# Mutational analysis of an antibody Fv against a cyclic-phosphate processing receiver domain-containing protein

Target sequence: MNGLFLDDERNPEDVTWLTYPSGVEWTVVRTFRAFTQALLEATSGFDLISFDHDLMDFEASGREMTGYTCFKWVEDRCLDGLMVLPECLVHSKNGVGGKNIACHYDNLRRHLHGA

Starting Fv: VH: QVQLVQSGAEVKKPGSSVKVSCKASGGLFSSYTIGWVRQAPGQGLEWVGSVDIDSGTANYARKFQGRVTITADKSSNIAYMELTSLRFEDTAVYYCAREARAGPYYEYDSSGGILVVWGQGTTVTVSS VL: QSALTQPPSASGSPGQSVTISCTGTYNDVDLLNYVSWYQQHAGKVPKLMIFEVSQRPSGVPDRFSGSKSGNTASLTVSGLQAEDEADYYCSSYEKSTGTVVFGGGTKLTVL

Predicted starting complex, target first:
Amino acid sequence: MNGLFLDDERNPEDVTWLTYPSGVEWTVVRTFRAFTQALLEATSGFDLISFDHDLMDFEASGREMTGYTCFKWVEDRCLDGLMVLPECLVHSKNGVGGKNIACHYDNLRRHLHGA
Amino acid sequence: QVQLVQSGAEVKKPGSSVKVSCKASGGLFSSYTIGWVRQAPGQGLEWVGSVDIDSGTANYARKFQGRVTITADKSSNIAYMELTSLRFEDTAVYYCAREARAGPYYEYDSSGGILVVWGQGTTVTVSS
Amino acid sequence: QSALTQPPSASGSPGQSVTISCTGTYNDVDLLNYVSWYQQHAGKVPKLMIFEVSQRPSGVPDRFSGSKSGNTASLTVSGLQAEDEADYYCSSYEKSTGTVVFGGGTKLTVL
Repeated sequence: MNGLFLDDERNPEDVTWLTYPSGVEWTVVRTFRAFTQALLEATSGFDLISFDHDLMDFEASGREMTGYTCFKWVEDRCLDGLMVLPECLVHSKNGVGGKNIACHYDNLRRHLHGA
Repeated sequence: QVQLVQSGAEVKKPGSSVKVSCKASGGLFSSYTIGWVRQAPGQGLEWVGSVDIDSGTANYARKFQGRVTITADKSSNIAYMELTSLRFEDTAVYYCAREARAGPYYEYDSSGGILVVWGQGTTVTVSS
Repeated sequence: QSALTQPPSASGSPGQSVTISCTGTYNDVDLLNYVSWYQQHAGKVPKLMIFEVSQRPSGVPDRFSGSKSGNTASLTVSGLQAEDEADYYCSSYEKSTGTVVFGGGTKLTVL
């Protein structure tokens, strides 16, 4: 099972408040650019993505790139049929940002399954 | 499951104009670009231009610059392609298509120019 | 003349593999980073088969694959089937101008 872990500081083993499946081979990415590059380059894709929200990742313009920004990139590609939606988990301790990602994931998952 | 429905067939005389519409429905996307592609009888695909429905920004193939205007009505999700000074060689099927691209914030490493969903086509016949 | 050159035709027998090329000009080295491939059956609308050189959209069988080497992108159809008989177009996107260019198309015949 291939997993993509998005966090600017942590590694998967630092997340003690979620239970991940056993035997996940994690790729760790720390920025929006690394996140999208990993997804574009993955030949087999990822079965699982775990999102942080706050990445301390800023464009030259000062615009902040977040885990929500990363999720929206995935969402648009799934809606266009350019990507299969992986299982998405949120390990962020940012309550509002984390819930936004989780809520949008649930809505997208239901939409794609025709529920 | 975006759907693109185009206006009906047109028969036009040389020197006149034609305006084809493309109504997009279904799906909520962070970006919404509609491209226009034509195909003359027995010929290949030829890109005409595109419009971003949200900003109204249009791009045109050099061949059509000055004769084509591509516009959008954001409130109705309709894109339009108008071609003027029609010639016999403008006889073609004109397709609209949704162009996929990267997310709304960020123009990093393009998904642009990917024509993911196509309209049914509009036949434009230029004859005297 | 298109900036992307395709052979006008290709053929193969059922079960074989066929490769269709799409060659850019020397001055368009980065043009091939954004190659897509479209399939069009006679009288039908085009369908996206490959995007971003080698990626398959949902629902496209894995016997369709894309690659590039140097200034040439390639579409390979393996396990050739009768329904693969169609016209195939490559296209590319120029990010700096927001424009698309198509190759001239290749008619694939299944013998």

The site on this receiver domain protein was largely helical. In the starting model, heavy-chain R98 formed a salt bridge with target D80, and light-chain E52 formed one with target R77. Heavy-chain I114 and V116 and light-chain F51 gathered around target L82, while heavy-chain F29 lay against target L79 and D80.

All structures and binding outcomes here were predicted in silico, and none was measured. Residues are numbered sequentially along each chain, without an antibody numbering scheme.

## Round 1: heavy-chain S30H/A102N

Heavy-chain S30H/A102N left predicted binding essentially unchanged and was not kept. In CDR-H1, S30 had grazed target D76, whereas the larger histidine rested against target D76 and L79. Heavy-chain F29 meanwhile lost its contact with L79, possibly offsetting the gain. Heavy-chain position 102 made no stable contact in either form.

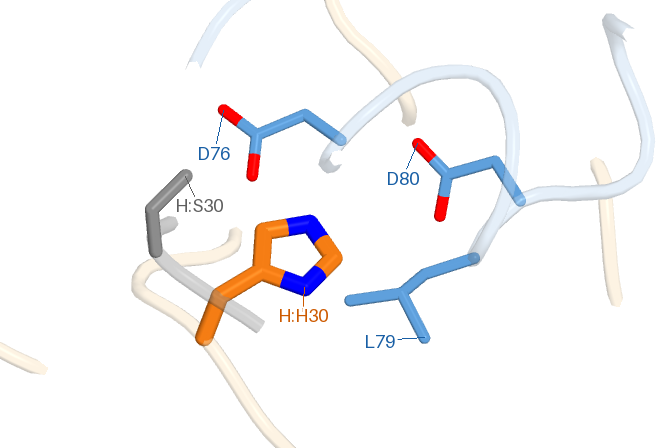
Heavy-chain S30H near target D76, L79 and D80, with the old binder overlaid on the new pose (old side chain gray, new orange, target residues blue). Each close-up shows one of several predicted models, with close polar atoms joined by dashes; some don't hold up in repeat predictions, and the text doesn't count them.

## Round 2: light-chain F51Y

Light-chain F51Y underperformed the starting design in silico and was dropped. This framework phenylalanine had contacted target L82, and an added hydroxyl may be costly in such nonpolar surroundings. The variant could not be placed reliably, so that explanation remained tentative.

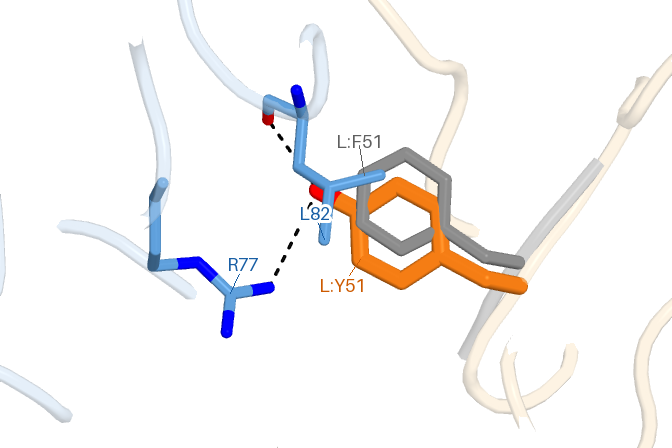
Light-chain F51Y beside target R77 and L82.

## Round 3: heavy-chain S111F

With heavy-chain S111F, the modelled interaction stayed about the same. Neither residue at this CDR-H3 position engaged the target consistently, so the aromatic ring apparently found no partner. The starting design was retained.

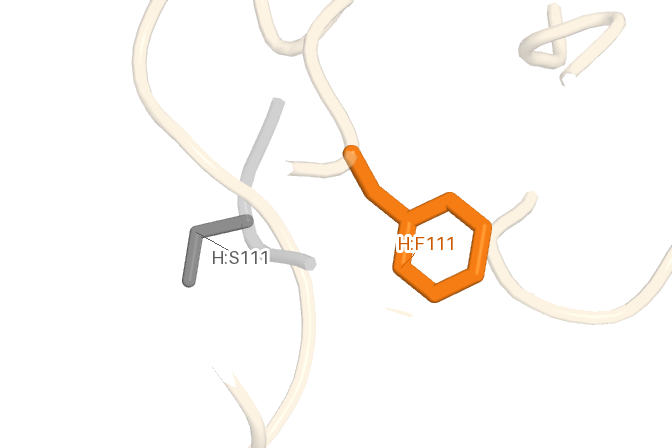
Heavy-chain S111F, with the old binder overlaid on the new pose and no target residue near enough to draw.

## Round 4: heavy-chain R98Y/G103Y

Heavy-chain R98Y/G103Y was predicted to diminish binding and was discarded. Tyrosine could not reproduce the salt bridge from R98 to target D80, and a bulky ring replacing G103, which had brushed target W73, may have crowded CDR-H3. No dependable pose emerged, and the two effects could not be separated.

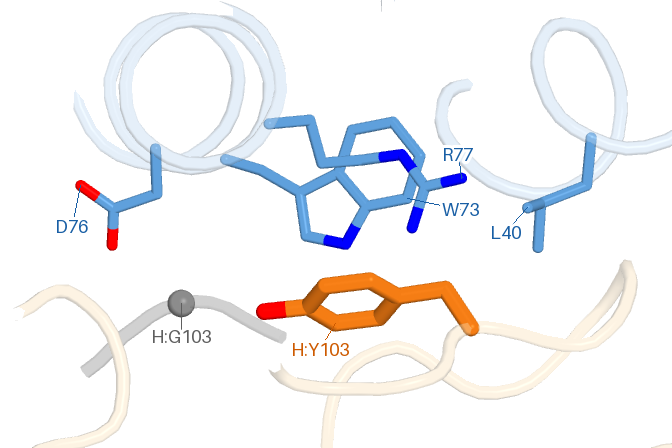
Heavy-chain G103Y overlaid on the earlier design's pose, with target L40, W73, D76 and R77.

## Round 5: heavy-chain A100K

The heavy-chain A100K variant was predicted to bind more weakly and was set aside. A100 had sat against target D80. Although lysine could in principle pair with that aspartate, its length may not have suited the space. The variant's placement was too uncertain to confirm this.

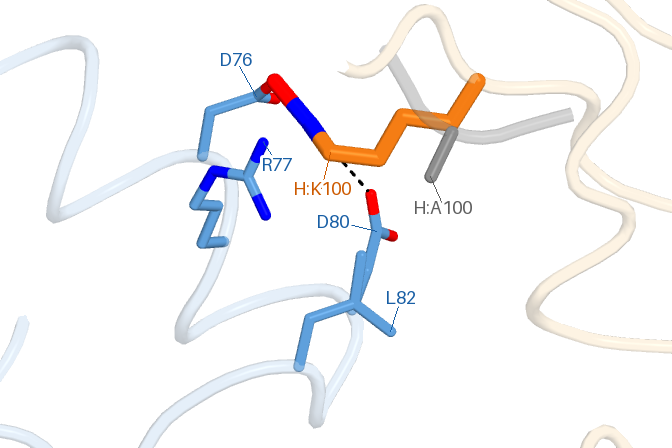
Heavy-chain A100K among target D76, R77, D80 and L82.

## Round 6: heavy-chain Y106L

Heavy-chain Y106L performed on a par with the starting design in silico and was not adopted. The tyrosine had leaned on target F32, while leucine found no lasting partner. Elsewhere, light-chain Q55 gained a hydrogen bond to the backbone of target L40. Either the aromatic contact mattered little or the new bond compensated.

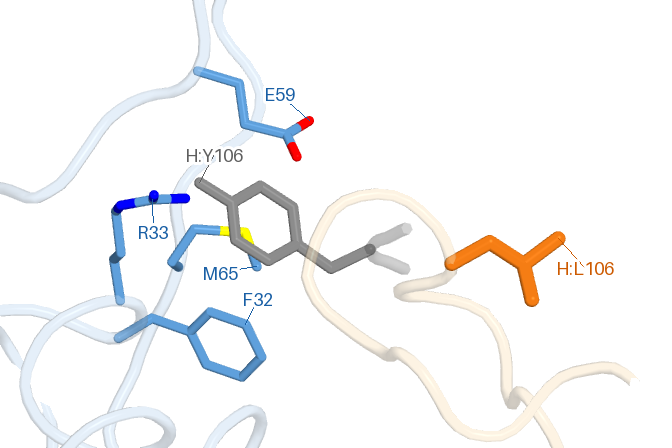
Heavy-chain Y106L with target F32, R33, E59 and M65.

## Round 7: heavy-chain Y105F

Expected affinity hardly moved with heavy-chain Y105F. Phenylalanine settled against target R33, where tyrosine had made no persistent contact, but this brought no evident benefit. The starting Fv remained the best design so far.

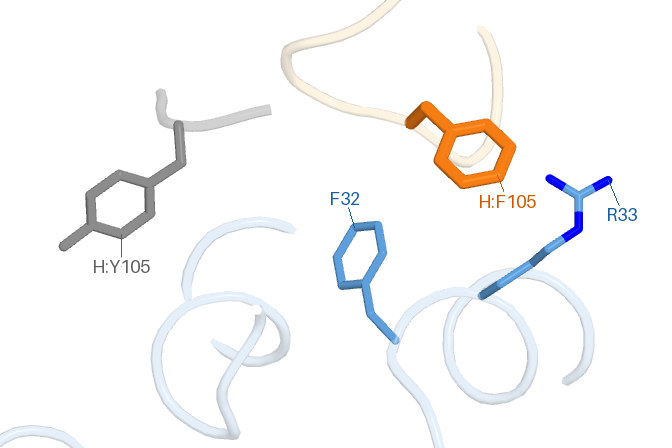
Heavy-chain Y105F near target F32 and R33, with the old binder overlaid on the new pose.

## Round 8: heavy-chain V116K/light-chain E52L

The modelled interaction got weaker with heavy-chain V116K/light-chain E52L, and neither mutation was kept. V116 had touched target D80 and L82, so lysine introduced charge at a partly hydrophobic spot. E52L removed the carboxylate that paired with target R77. Either change could have been responsible, and the variant had no reliable pose.

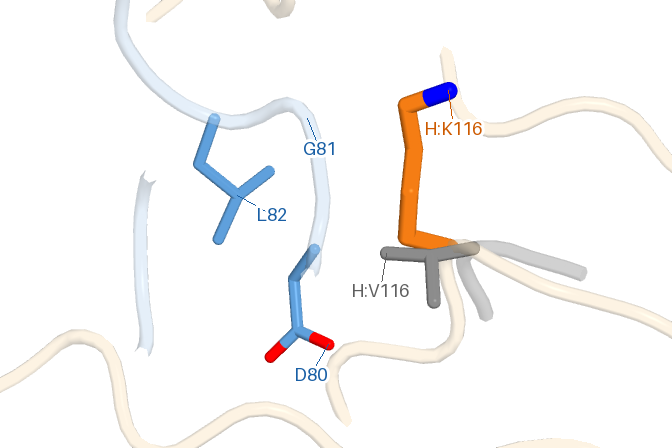
Heavy-chain V116K beside target D80, G81 and L82.

## Round 9: heavy-chain P104N/light-chain F51G

Heavy-chain P104N/light-chain F51G was expected to reduce affinity and was rejected. P104 had no regular target partner, whereas F51G removed the ring that covered target L82. Lost hydrophobic packing was a plausible cause, but the binding geometry was unresolved and neither mutation was tested alone.

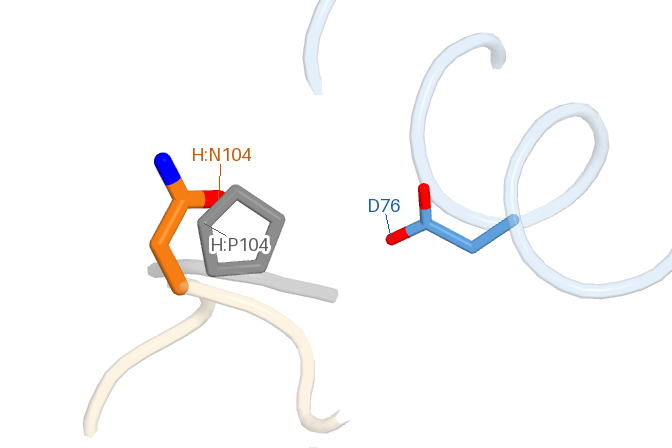
Heavy-chain P104N near target D76.

## Round 10: heavy-chain P104D/Y106G

Heavy-chain P104D/Y106G outperformed the starting Fv in silico and became the best design so far. Unlike proline, D104 engaged target R63, through a salt bridge and a backbone hydrogen bond. G106 gave up the tyrosine's contact with target F32 and only skimmed target E59 and R63.

The pose also shifted, bringing heavy-chain R101 against target D76 and D80, with a backbone hydrogen bond to the latter. Charge pairing and a more flexible CDR-H3 may have acted together, although neither mutation could be credited individually.

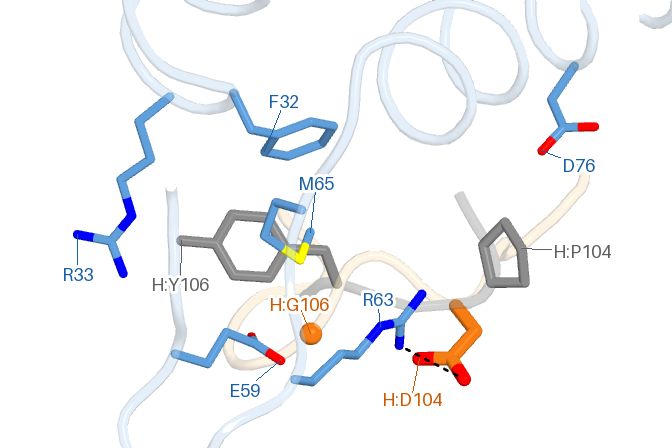
Heavy-chain P104D/Y106G with target F32, R33, E59, R63, M65 and D76.

## Round 11: light-chain S58P

Added to the round 10 design, light-chain S58P was predicted to boost binding and was carried forward. This CDR-L2 serine had hydrogen-bonded to the backbone of target G81. Proline instead nestled against target L82, M83 and V84, suggesting that a rigid, nonpolar ring suited this hydrophobic loop better. Heavy-chain F29 also gained contacts with target N107, L108 and H111.

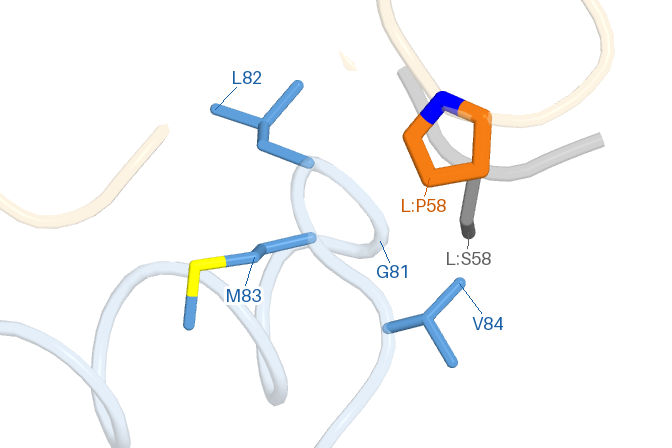
Light-chain S58P beside target G81, L82, M83 and V84.

## Round 12: heavy-chain L28R/F29L

The heavy-chain L28R/F29L variant was predicted to bind far more weakly than the round 11 design and was discarded. In CDR-H1, L28 had contacted target H111, and F29 had spanned target L79, N107, L108 and H111. Adding charge while removing the aromatic ring may have disrupted this patch, but no trustworthy pose was available to show how.

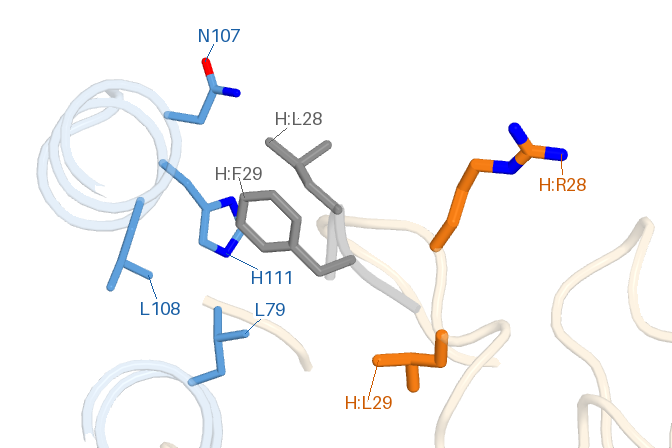
Heavy-chain L28R/F29L overlaid on the earlier design's pose, with target L79, N107, L108 and H111.

## Round 13: heavy-chain L28F

Heavy-chain L28F made no appreciable difference to predicted binding, so leucine stayed. Phenylalanine did not maintain the contact with target H111, and heavy-chain F29 parted from target N107 and L108. These contacts therefore seemed to contribute little.

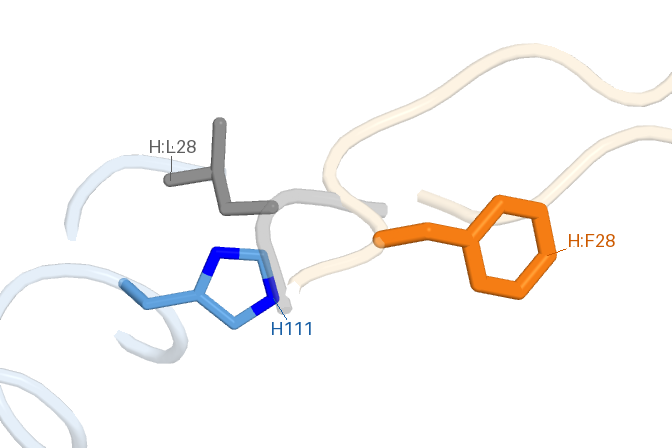
Heavy-chain L28F near target H111.

## Round 14: light-chain Q55G

Light-chain Q55G was expected to enhance affinity greatly over the round 11 design and was kept. The CDR-L2 glutamine had pressed against target L40. Glycine scarcely reached that residue, but light-chain F51 and E52 now closed onto it, so removing the side chain may have made room for its neighbors. Heavy-chain F29 lost its contacts with target N107 and L108, again suggesting that they were dispensable.

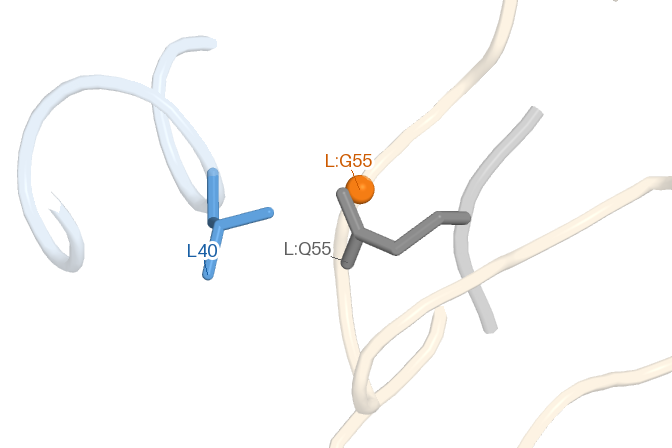
Light-chain Q55G beside target L40.

## Final design and target preferences

The best design overall combined heavy-chain P104D/Y106G with light-chain Q55G/S58P. It had a confidently modelled interface and was predicted to bind far more tightly than the starting Fv.

Final Fv: VH: QVQLVQSGAEVKKPGSSVKVSCKASGGLFSSYTIGWVRQAPGQGLEWVGSVDIDSGTANYARKFQGRVTITADKSSNIAYMELTSLRFEDTAVYYCAREARAGDYGEYDSSGGILVVWGQGTTVTVSS VL: QSALTQPPSASGSPGQSVTISCTGTYNDVDLLNYVSWYQQHAGKVPKLMIFEVSGRPPGVPDRFSGSKSGNTASLTVSGLQAEDEADYYCSSYEKSTGTVVFGGGTKLTVL

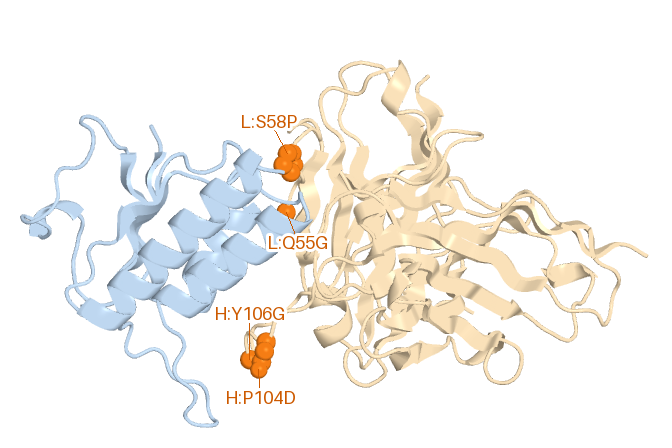
The final complex, with the target pale blue, the binder pale orange and side chains that differ from the start as orange spheres.

The predictions favored complementary charges: basic heavy-chain R98 and R101 at target D80, acidic heavy-chain D104 at target R63, and acidic light-chain E52 at target R77. They also favored nonpolar side chains around target L82, supplied by heavy-chain V116 and light-chain F51, P57 and P58. Among heavy-chain aromatics in the final model, F29 met target L79, Y105 met target F32, K72 and W73, and Y108 met target F32 and R33. Glycine was preferred at light-chain 55 and, together with D104, at heavy-chain 106.

The models argued against tyrosine at light-chain 51 and lysine at heavy-chain 100. Paired mutations suggested, less directly, avoiding the loss of salt bridges or of the rings at heavy-chain F29 and light-chain F51, and keeping new charge away from hydrophobic contacts.